# Fitting a nanobody to the polar strands of a DUF2807 protein

The target, a DUF2807 domain-containing protein from a Chloroflexota bacterium, presents a site made mostly of strands, where charged and polar side chains lie among small or aliphatic ones. A binder that covers such a surface displaces water from polar groups and must compensate with hydrogen bonds, charge pairing and close packing.

Target sequence: MAGSLLHVLMLGGLLASSTAWGAPTALEPVVGSGNTISEERSVGAFTELHLATIGTVVLAQGPSPALVAEGEDNILPHLRTRVSDNRLTIDFEPGTYHLTRPLTLYVTVPEVTLLHLSGSGRLEAAELAAGSLEVGLSGSGAATIGRLSASALAVQISGSGAATLAGQTDRQEVTLTGSGQYRAGDLKSQRASVAVRGSGAARVWATDALDVTIIGSGAVEYGGGPNITRSITGSGRLVRVAGD

Starting nanobody sequence: DVQLVESGGGLVQPGGSLRLSCAASGRYSSNGPRGWFRQAPGKEREFVVAIRFAGRTFDAVSLEGRFTISRDNAKNTVYLQINSLRPEDTAVYYCASLTDLFNDDYDDEEEYDYWGQGTLVTVSS

Folding the sequences together gives this model.
């Protein structure tokens, strides 16, 4: 990663100041001011969202893209919200940040095709409609969708985070490769394919078909009365749960 | 353990069109990007196009938009439409899959986890 490099300082007394890029800015953290402000930010069109940091994204669908960042007045200038290649990325400039008040981003976009959480933040959507949707958690964060309506859903959780999805989809493909959790017992699907590698856990609902692969010690719980195809290697388990 | 099977290759005339298919099967379905690469005789393999699960596409700029990729998730199959074929398009075309949804290195063949055996396209000169 290219850091900022350059430069020189002098110290009194004797000095030895030279320009130092040496120490990263992490020597002194930015401590939040406690003064929360709201800041509208202009964003271009996108259908993919990547939350790469702390904070909470509250996502809604609407006619045009919009973003309002709500946070401490000395923290927000370091928060980057950039659209490139059809993807809104939310991250921070390099540094250490100690927030004393919540950081919340209210994001509106007409259409969503990908949600990726790679940090420890949260994403919340009360309702979301999509044709095909990809959801990925590669950090320790959490995603919640209260009422999803989709035709195809792909979920990958490769860290220790959790996704909680409710609503309906025609089909879903789920992969857990760590210790995270997929909580979709209230997401009605027709067909589901679930792969758990490691110690994670998934709960799904499928009416027609469920294909399960478990490698390791993880677990899959299911409802809905589907036709099952399974392959379990290791000490993991597949359990039917009651659900009418 | 994904298996990728290409089909649709053959001999075509310059200016013609061809549609290649890549069906994926196996216990662990790939829901990451799927890509097409090609290797002409005596050349290194090169990136052609890729597509994400939700349909966004990425293509090599040097191909001038003559290659169109599409994806049918219900059939776990991707298609490559090749238009305005030229003799320099003669190559073995390979389908490949990325299993990591987070990997954005679509044009780097070393990042792809599974490969098909290839299908030959010959454009007569």
């Amino acid at each position: 990663m290219a850091g900022s490099l350059l430069h020189v300082l002098m110290l009194g007394g004797l000095l030895a100041s030279s320009t130092a890029w040496g120490a990263p800015t992490a020597l002194e953290p930015v401590v939040g001011s406690g003064n929360t402000i709201s800041e509208e930010r202009s964003v271009g069109a996108f259908t993919e969202l990547h939350l790469a940091t702390i904070g909470t994204v509250v996502l809604a669908q609407g006619p045009s893209p919009a973003l309002v960042a709500e946070g401490e007045d000395n923290i927000l200038p370091h928060l980057r919200t950039r659209v490139s290649d059809n993807r809104l990325t939310i991250d921070f400039e390099p540094g250490t940040y100690h927030l004393t008040r919540p950081l919340t981003l209210y994001v509106t976009v007409p259409e969503v095709t990908l949600l990726h959480l790679s940090g420890s933040g949260r994403l919340e959507a009360a309702e979301l409609a999509a044709g095909s949707l990809e959801v990925g958690l590669s950090g320790s964060g959490a995603a919640t969708i209260g009422r999803l309506s989709a035709s195809a859903l792909a979920v990958q959780i490769s860290g220790s985070g959790a996704a909680t999805l409710a609503g309906q989809t025609d089909r879903q493909e789920v992969t857990l490769t760590g210790s995270g959790q997929y909580r979709a017992g209230d997401l009605k699907s027709q067909r589901a394919s679930v792969a758990v590698r490691g110690s994670g856990a998934a709960r799904v609902w499928a009416t027609d078909a469920l294909d399960v692969t478990i490698i390791g010690s993880g677990a899959v719980e299911y409802g809905g009365g589907p036709n099952i195809t399974r392959s379990i290697t290791g000490s993991g388990r597949l359990v039917r749960v009651a659900g009418d | 353990d994904v298996q990728l099977v290409e089909s649709g290759g053959g001999l075509v005339q310059p200016g013609g069109s061809l549609r290649l298919s890549c069906a994926a099967s196996g216990r662990y379905s790939s829901n990451g990007p799927r890509g097409w690469f090609r290797q002409a005789p005596g050349k290194e393999r090169e990136f052609v196009v890729a597509i994400r699960f939700a349909g966004r596409t990425f293509d090599a700029v040097s191909l001038e938009g003559r290659f169109t990729i599409s994806r049918d998730n219900a059939k776990n199959t991707v298609y490559l439409q090749i238009n305005s074929l030229r003799p320099e398009d003669t190559a073995v075309y390979y389908c490949a899959s990325l299993t990591d949804l987070f990997n954005d290195d679509y044009d780097d063949e070393e990042e792809y986890d599974y490969w098909g055996q290839g299908t030959l396209v010959t454009v007569s000169s």

All structures and outcomes here are computed with a structural model, so they are plausible predictions that no measurement has confirmed. Numbering runs sequentially along each chain and follows no antibody scheme. Each trial mutates the current lead, initially the starting design, and is compared with it.

## Trial 1: Y to I at position 106

Replacing Y with I at position 106, in CDR3, makes predicted affinity much lower. Y106 only grazes target R87, yet the model cannot place the mutant with confidence. So slight a contact does not explain the loss, although the ring may help shape the loop.

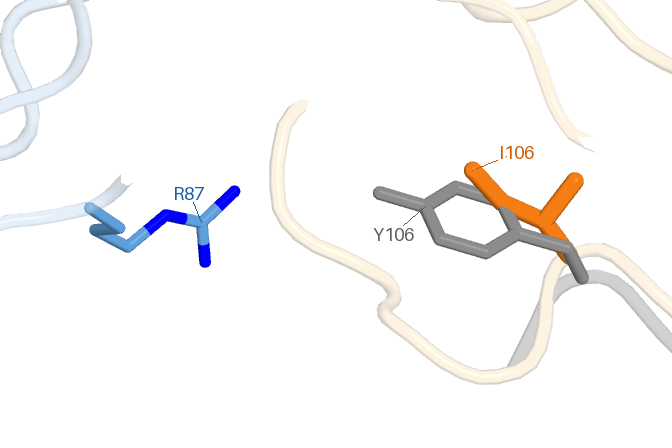
Y to I at position 106 beside target R87, with the old side chain in gray, the new one in orange and the target in blue. The close-ups each come from a single predicted structure, whose polar contacts are dashed; the text counts only contacts that most of the models share.

## Trial 2: A to S at position 54, R to H at 56, D to Q at 100, F to K at 102

Together these mutations are predicted to be very harmful. In the current lead, CDR2 residue A54 rests on target T113, S132 and E134, while R56 forms a salt bridge with target E48 and a hydrogen bond to the D85 backbone. In CDR3, D100 brushes target Q156 and F102 covers target H116 and G136. The mutant has no reliable placement. Losing the charge pair or the aromatic packing could matter, but neither is tested alone.

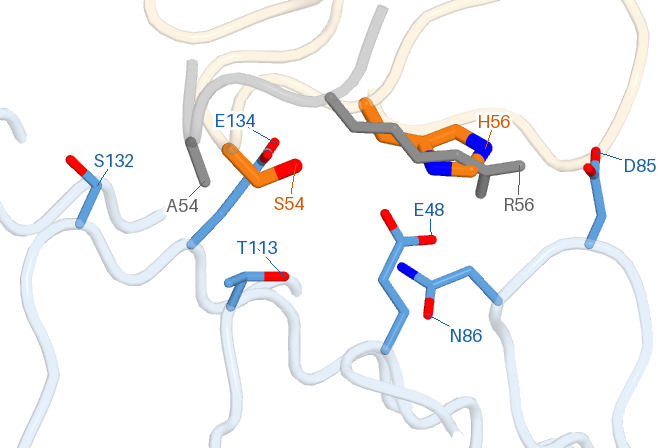
R to H at position 56 and A to S at 54, with target E48, D85, T113 and E134.

## Trial 3: L to V at position 101, F to P at 102

This CDR3 variant is much less likely to bind, by the model. L101 lies against target Q156 and hydrogen bonds to it through the backbone, next to the F102 ring on target H116. No dependable complex emerges for the variant. Valine has less reach, and proline removes the aromatic ring and restricts the backbone, so either may spoil the fit.

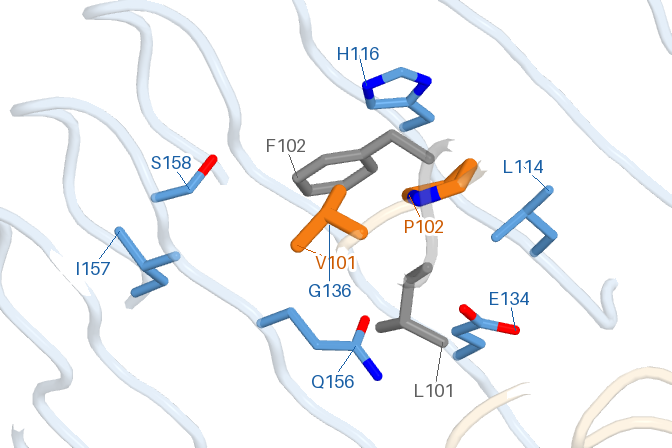
L to V at position 101 and F to P at 102, with target H116, G136 and Q156.

## Trial 4: N to F at position 31, A to S at 54

The double mutant is expected to be a far weaker binder. N31, in CDR1, sits against target A154 and E173, and the backbone of binder A54 hydrogen bonds to target E134. The new contacts are uncertain. A bulky ring may crowd the space at 31, though its effect cannot be separated from that of the serine.

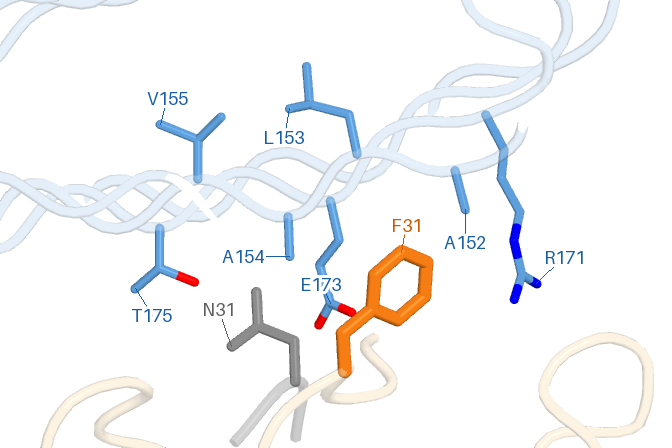
N to F at position 31, with target A154, R171 and E173.

## Trial 5: R to E at position 52, L to K at 101, D to G at 104, Y to R at 106

Predicted affinity is much lower with this set. The current lead has salt bridges from R52, in CDR2, to target E134 and from D104, in CDR3, to target R87. The model finds no convincing arrangement for the mutant. In the old one, E52 would face an acid, G104 could not pair with a charge, and K101 and R106 would add positive charge to a loop near target R87.

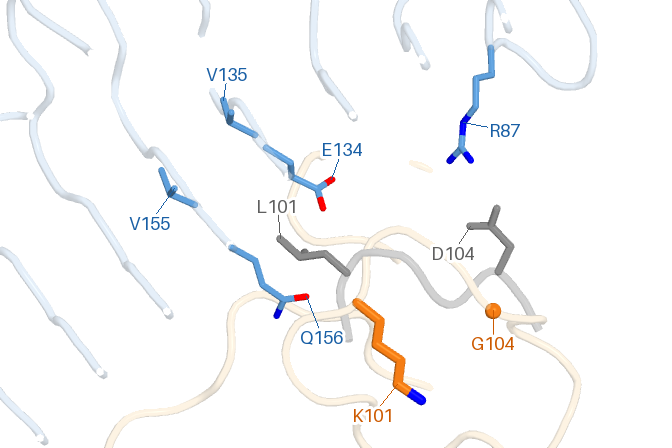
L to K at position 101 and D to G at 104, overlaid on the current lead's pose, with target R87, E134 and Q156.

## Trial 6: Y to S at position 28, S to N at 29, N to M at 31, L to P at 101

The model makes this variant far less likely to bind. In CDR1, Y28 leans on target T175 and A195, S29 skims target E173, and N31 meets target A154 and E173. The mutant's position is unresolved. Removing the tyrosine ring may cost packing, and proline may disturb the backbone hydrogen bond from position 101 to target Q156.

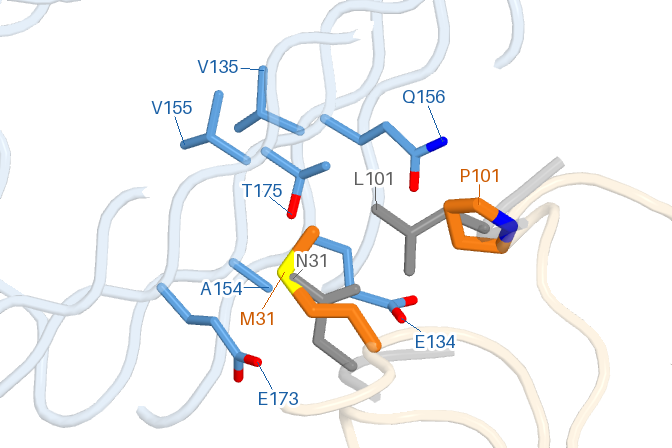
N to M at position 31 and L to P at 101, with target A154, Q156 and E173.

## Trial 7: R to P at position 52

On its own, R to P at position 52 is predicted to be very harmful. R52 pairs with target E134 despite lying near the like charge of target R87, and the proline variant cannot be placed reliably. The salt bridge may outweigh that repulsion, or proline may distort CDR2.

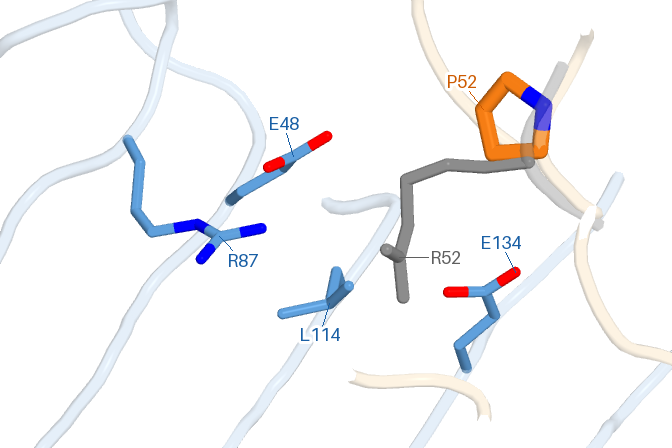
R to P at position 52, with target R87 and E134.

## Trial 8: F to W at position 53, L to R at 101

A much weaker binder is expected from this pair. F53, in CDR2, spans target S132, E134 and A152 to A154, while L101 lies on target Q156. No trustworthy contacts are available for the replacements. Tryptophan may be too large for its patch, or arginine costly to bury.

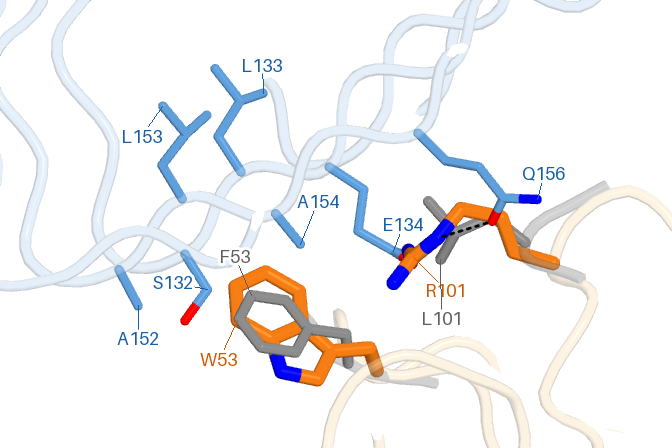
F to W at position 53 and L to R at 101, with target S132, E134, A154 and Q156.

## Trial 9: T to S at position 99, F to H at 102

These CDR3 mutations give lower predicted affinity. S99 keeps the backbone hydrogen bond that T99 makes to target Q156. H102 still meets target H116, but touches S138 in place of G136. The more polar ring may suit the surface over that glycine less well, although the serine could also contribute.

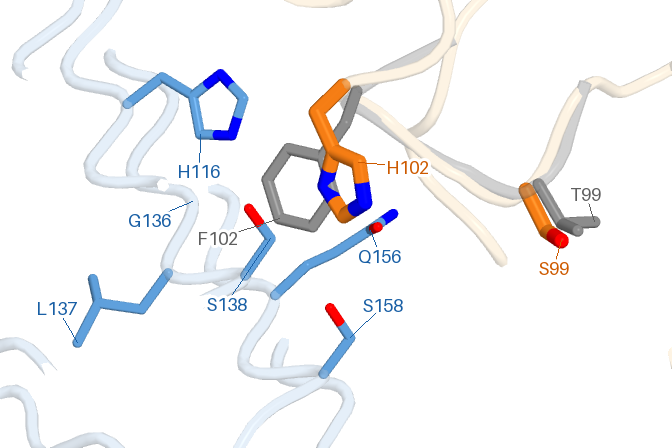
F to H at position 102 and T to S at 99, with target H116, G136, S138 and Q156.

## Trial 10: Y to F at position 28, F to W at 53, A to S at 54, D to E at 104

This combination is much less likely to bind, according to the model. The mutations are chemically conservative, but they involve the residues facing target T175, A152 to A154, E134 and R87 all at once, and no clear binding mode results. Tryptophan at 53 recurs from trial 8, which casts suspicion on it without isolating it.

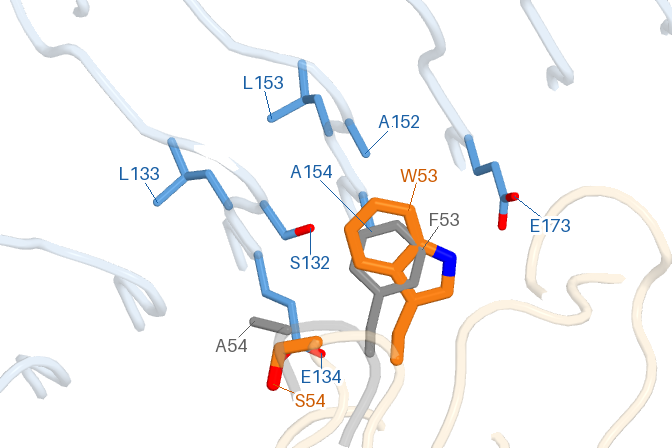
F to W at position 53 and A to S at 54, with target S132, E134 and A152 to A154.

## Trial 11: L to Y at position 101

With L to Y at position 101, predicted affinity is lower. Y101 retains leucine's packing and backbone hydrogen bond with target Q156 and also reaches A154. However, binder T99 loses its backbone hydrogen bond to Q156, suggesting that the loop shifts to accommodate the rigid ring.

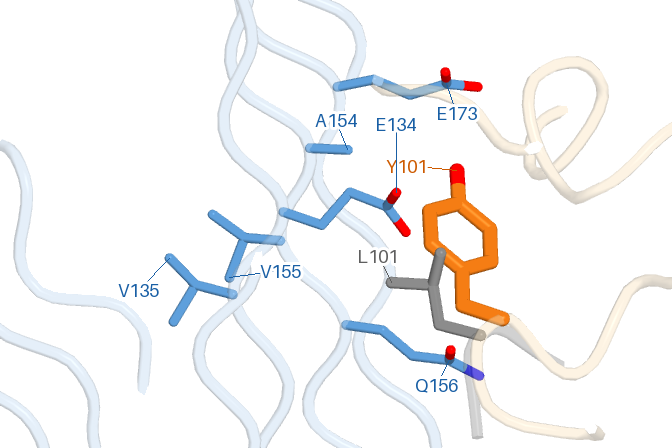
L to Y at position 101, with target A154 and Q156.

## Trial 12: L to M at position 101

L to M at position 101 is predicted to be helpful, and the mutant becomes the current lead. M101 keeps leucine's interactions with target Q156 and extends onto E134 and A154, while binder N31 gains a hydrogen bond to Q156. A flexible, unbranched chain probably settles across these strands more easily than leucine or tyrosine.

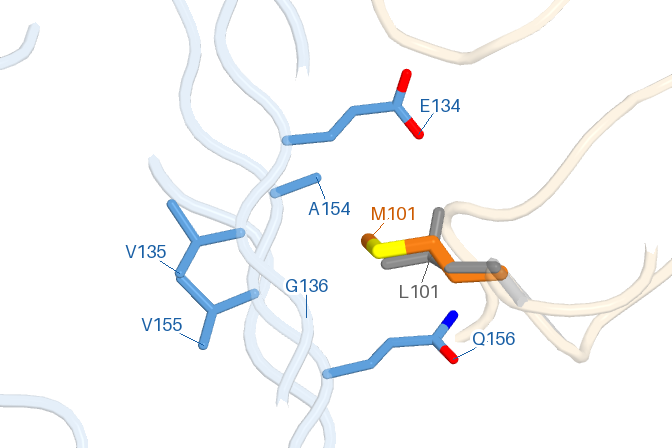
L to M at position 101, with target E134, A154 and Q156.

## Trial 13: S to F at position 29, N to G at 31, A to S at 54, D to E at 104

This variant is expected to be a stronger binder, and all four mutations are carried forward. Where S29 has no steady contact, F29 lies along target E173, V174 and T175. G31 gives up asparagine's hydrogen bonds to target Q156 and the E173 backbone. S54 loses packing on target S132 but adds a side-chain hydrogen bond to E134, and E104 preserves the salt bridge with target R87.

Elsewhere, binder S30, framework N73 and D100 gain hydrogen bonds to target E173, S132 and Q156, respectively, while T99 loses its bond to Q156. No single mutation can take the credit. S54 and E104 both appear in earlier unfavorable sets, which shows that a combination's outcome need not apply to each member.

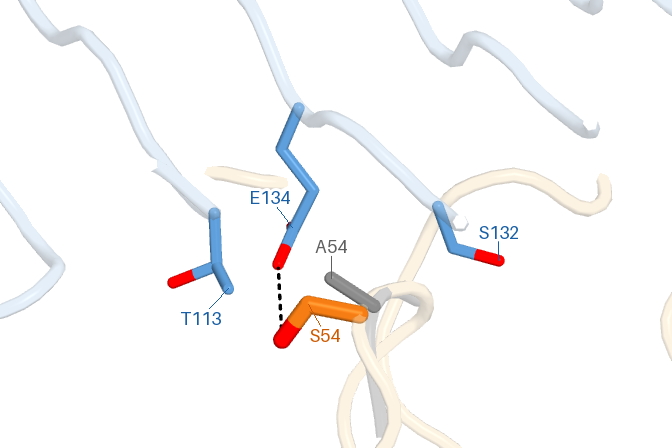
A to S at position 54, with target T113, S132 and E134.

## Trial 14: S to W at position 30, L to M at 98

Predicted affinity is higher with this pair, which joins the current lead. In CDR1, the S30 hydrogen bond to target E173 gives way to one from the W30 backbone. Position 98, in CDR3, has no steady target contact before or after, and binder F102 loses its packing against target L137. These contacts do not explain the gain.

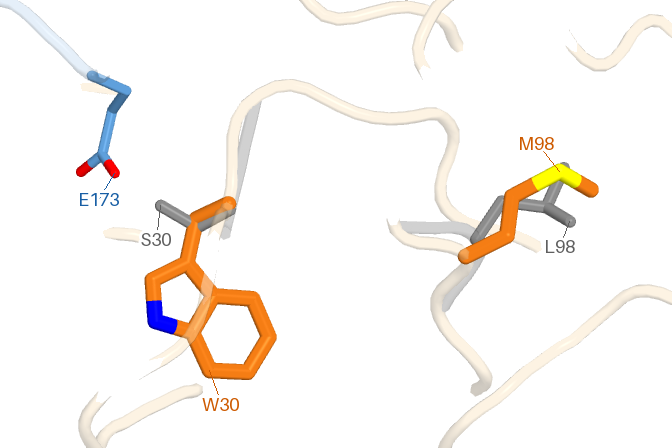
S to W at position 30 and L to M at 98, with target E173.

## Trial 15: S to Q at position 54, R to Y at 56

These CDR2 mutations are predicted to be harmful and are not kept. Q54 trades serine's side-chain hydrogen bond with target E134 for one with E48. Y56 scarcely reaches E48, forfeiting arginine's salt bridge and its hold on target D85. Binder F53 gains contacts with target L133 and E134, but R27 loses its hydrogen bond to target T213, and M101 its packing on target V135 and V155. The missing arginine is a plausible cause, though it is not isolated.

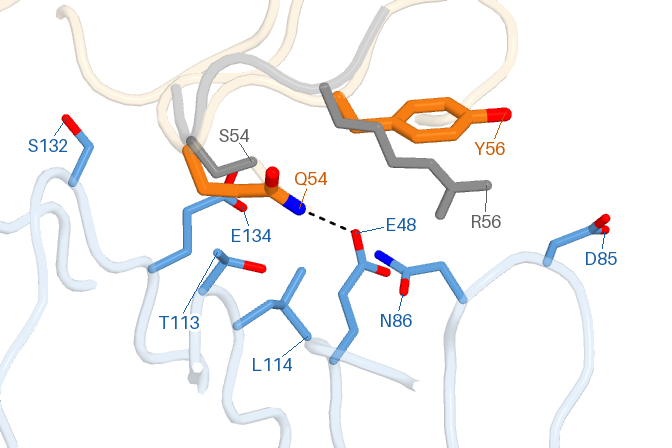
S to Q at position 54 and R to Y at 56, with target E48, D85 and E134.

## What the predictions favor

The best design overall comes from trial 14, with a confidently modelled interface and much higher predicted affinity than the start. Its new residues are F29, W30, G31, S54, M98, M101 and E104.

Final sequence: DVQLVESGGGLVQPGGSLRLSCAASGRYFWGGPRGWFRQAPGKEREFVVAIRFSGRTFDAVSLEGRFTISRDNAKNTVYLQINSLRPEDTAVYYCASMTDMFNEDYDDEEEYDYWGQGTLVTVSS

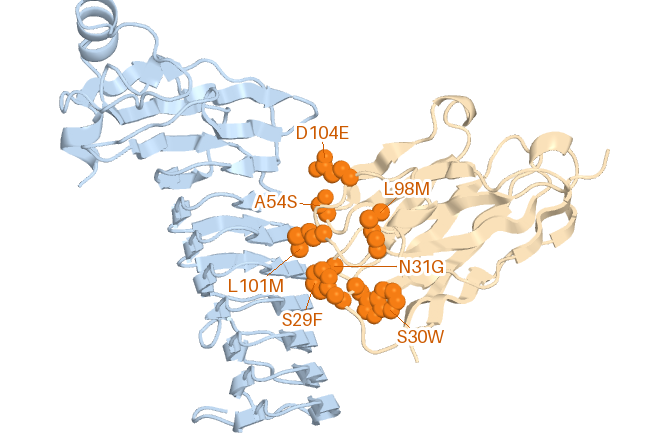
The final complex, with the target in pale blue, the binder in pale orange and side chains that differ from the start as orange spheres.

The predictions favor nonpolar side chains laid across the strands. The clearest case is flexible methionine at binder position 101, over target E134, V135 and A154 to Q156. Phenylalanines supply further packing: F29 around target V174, F53 around A152 to A154, and F102 on L114, H116 and G136.

Around this packing, the favored design matches charges, pairing binder R27, R52 and R56 with target D211, E134 and E48, respectively, and an acid at 104 with target R87. Short polar side chains at 54, 73 and 100 hydrogen bond to target E134, S132 and Q156.

Single mutations argue against proline at 52, tyrosine at 101 and isoleucine at 106, even though Y106 hardly meets the target. With less certainty, because the evidence comes from combinations, the predictions also disfavor tryptophan at 53, large residues at 31, proline or positive charge at 101, and replacing R56 or F102.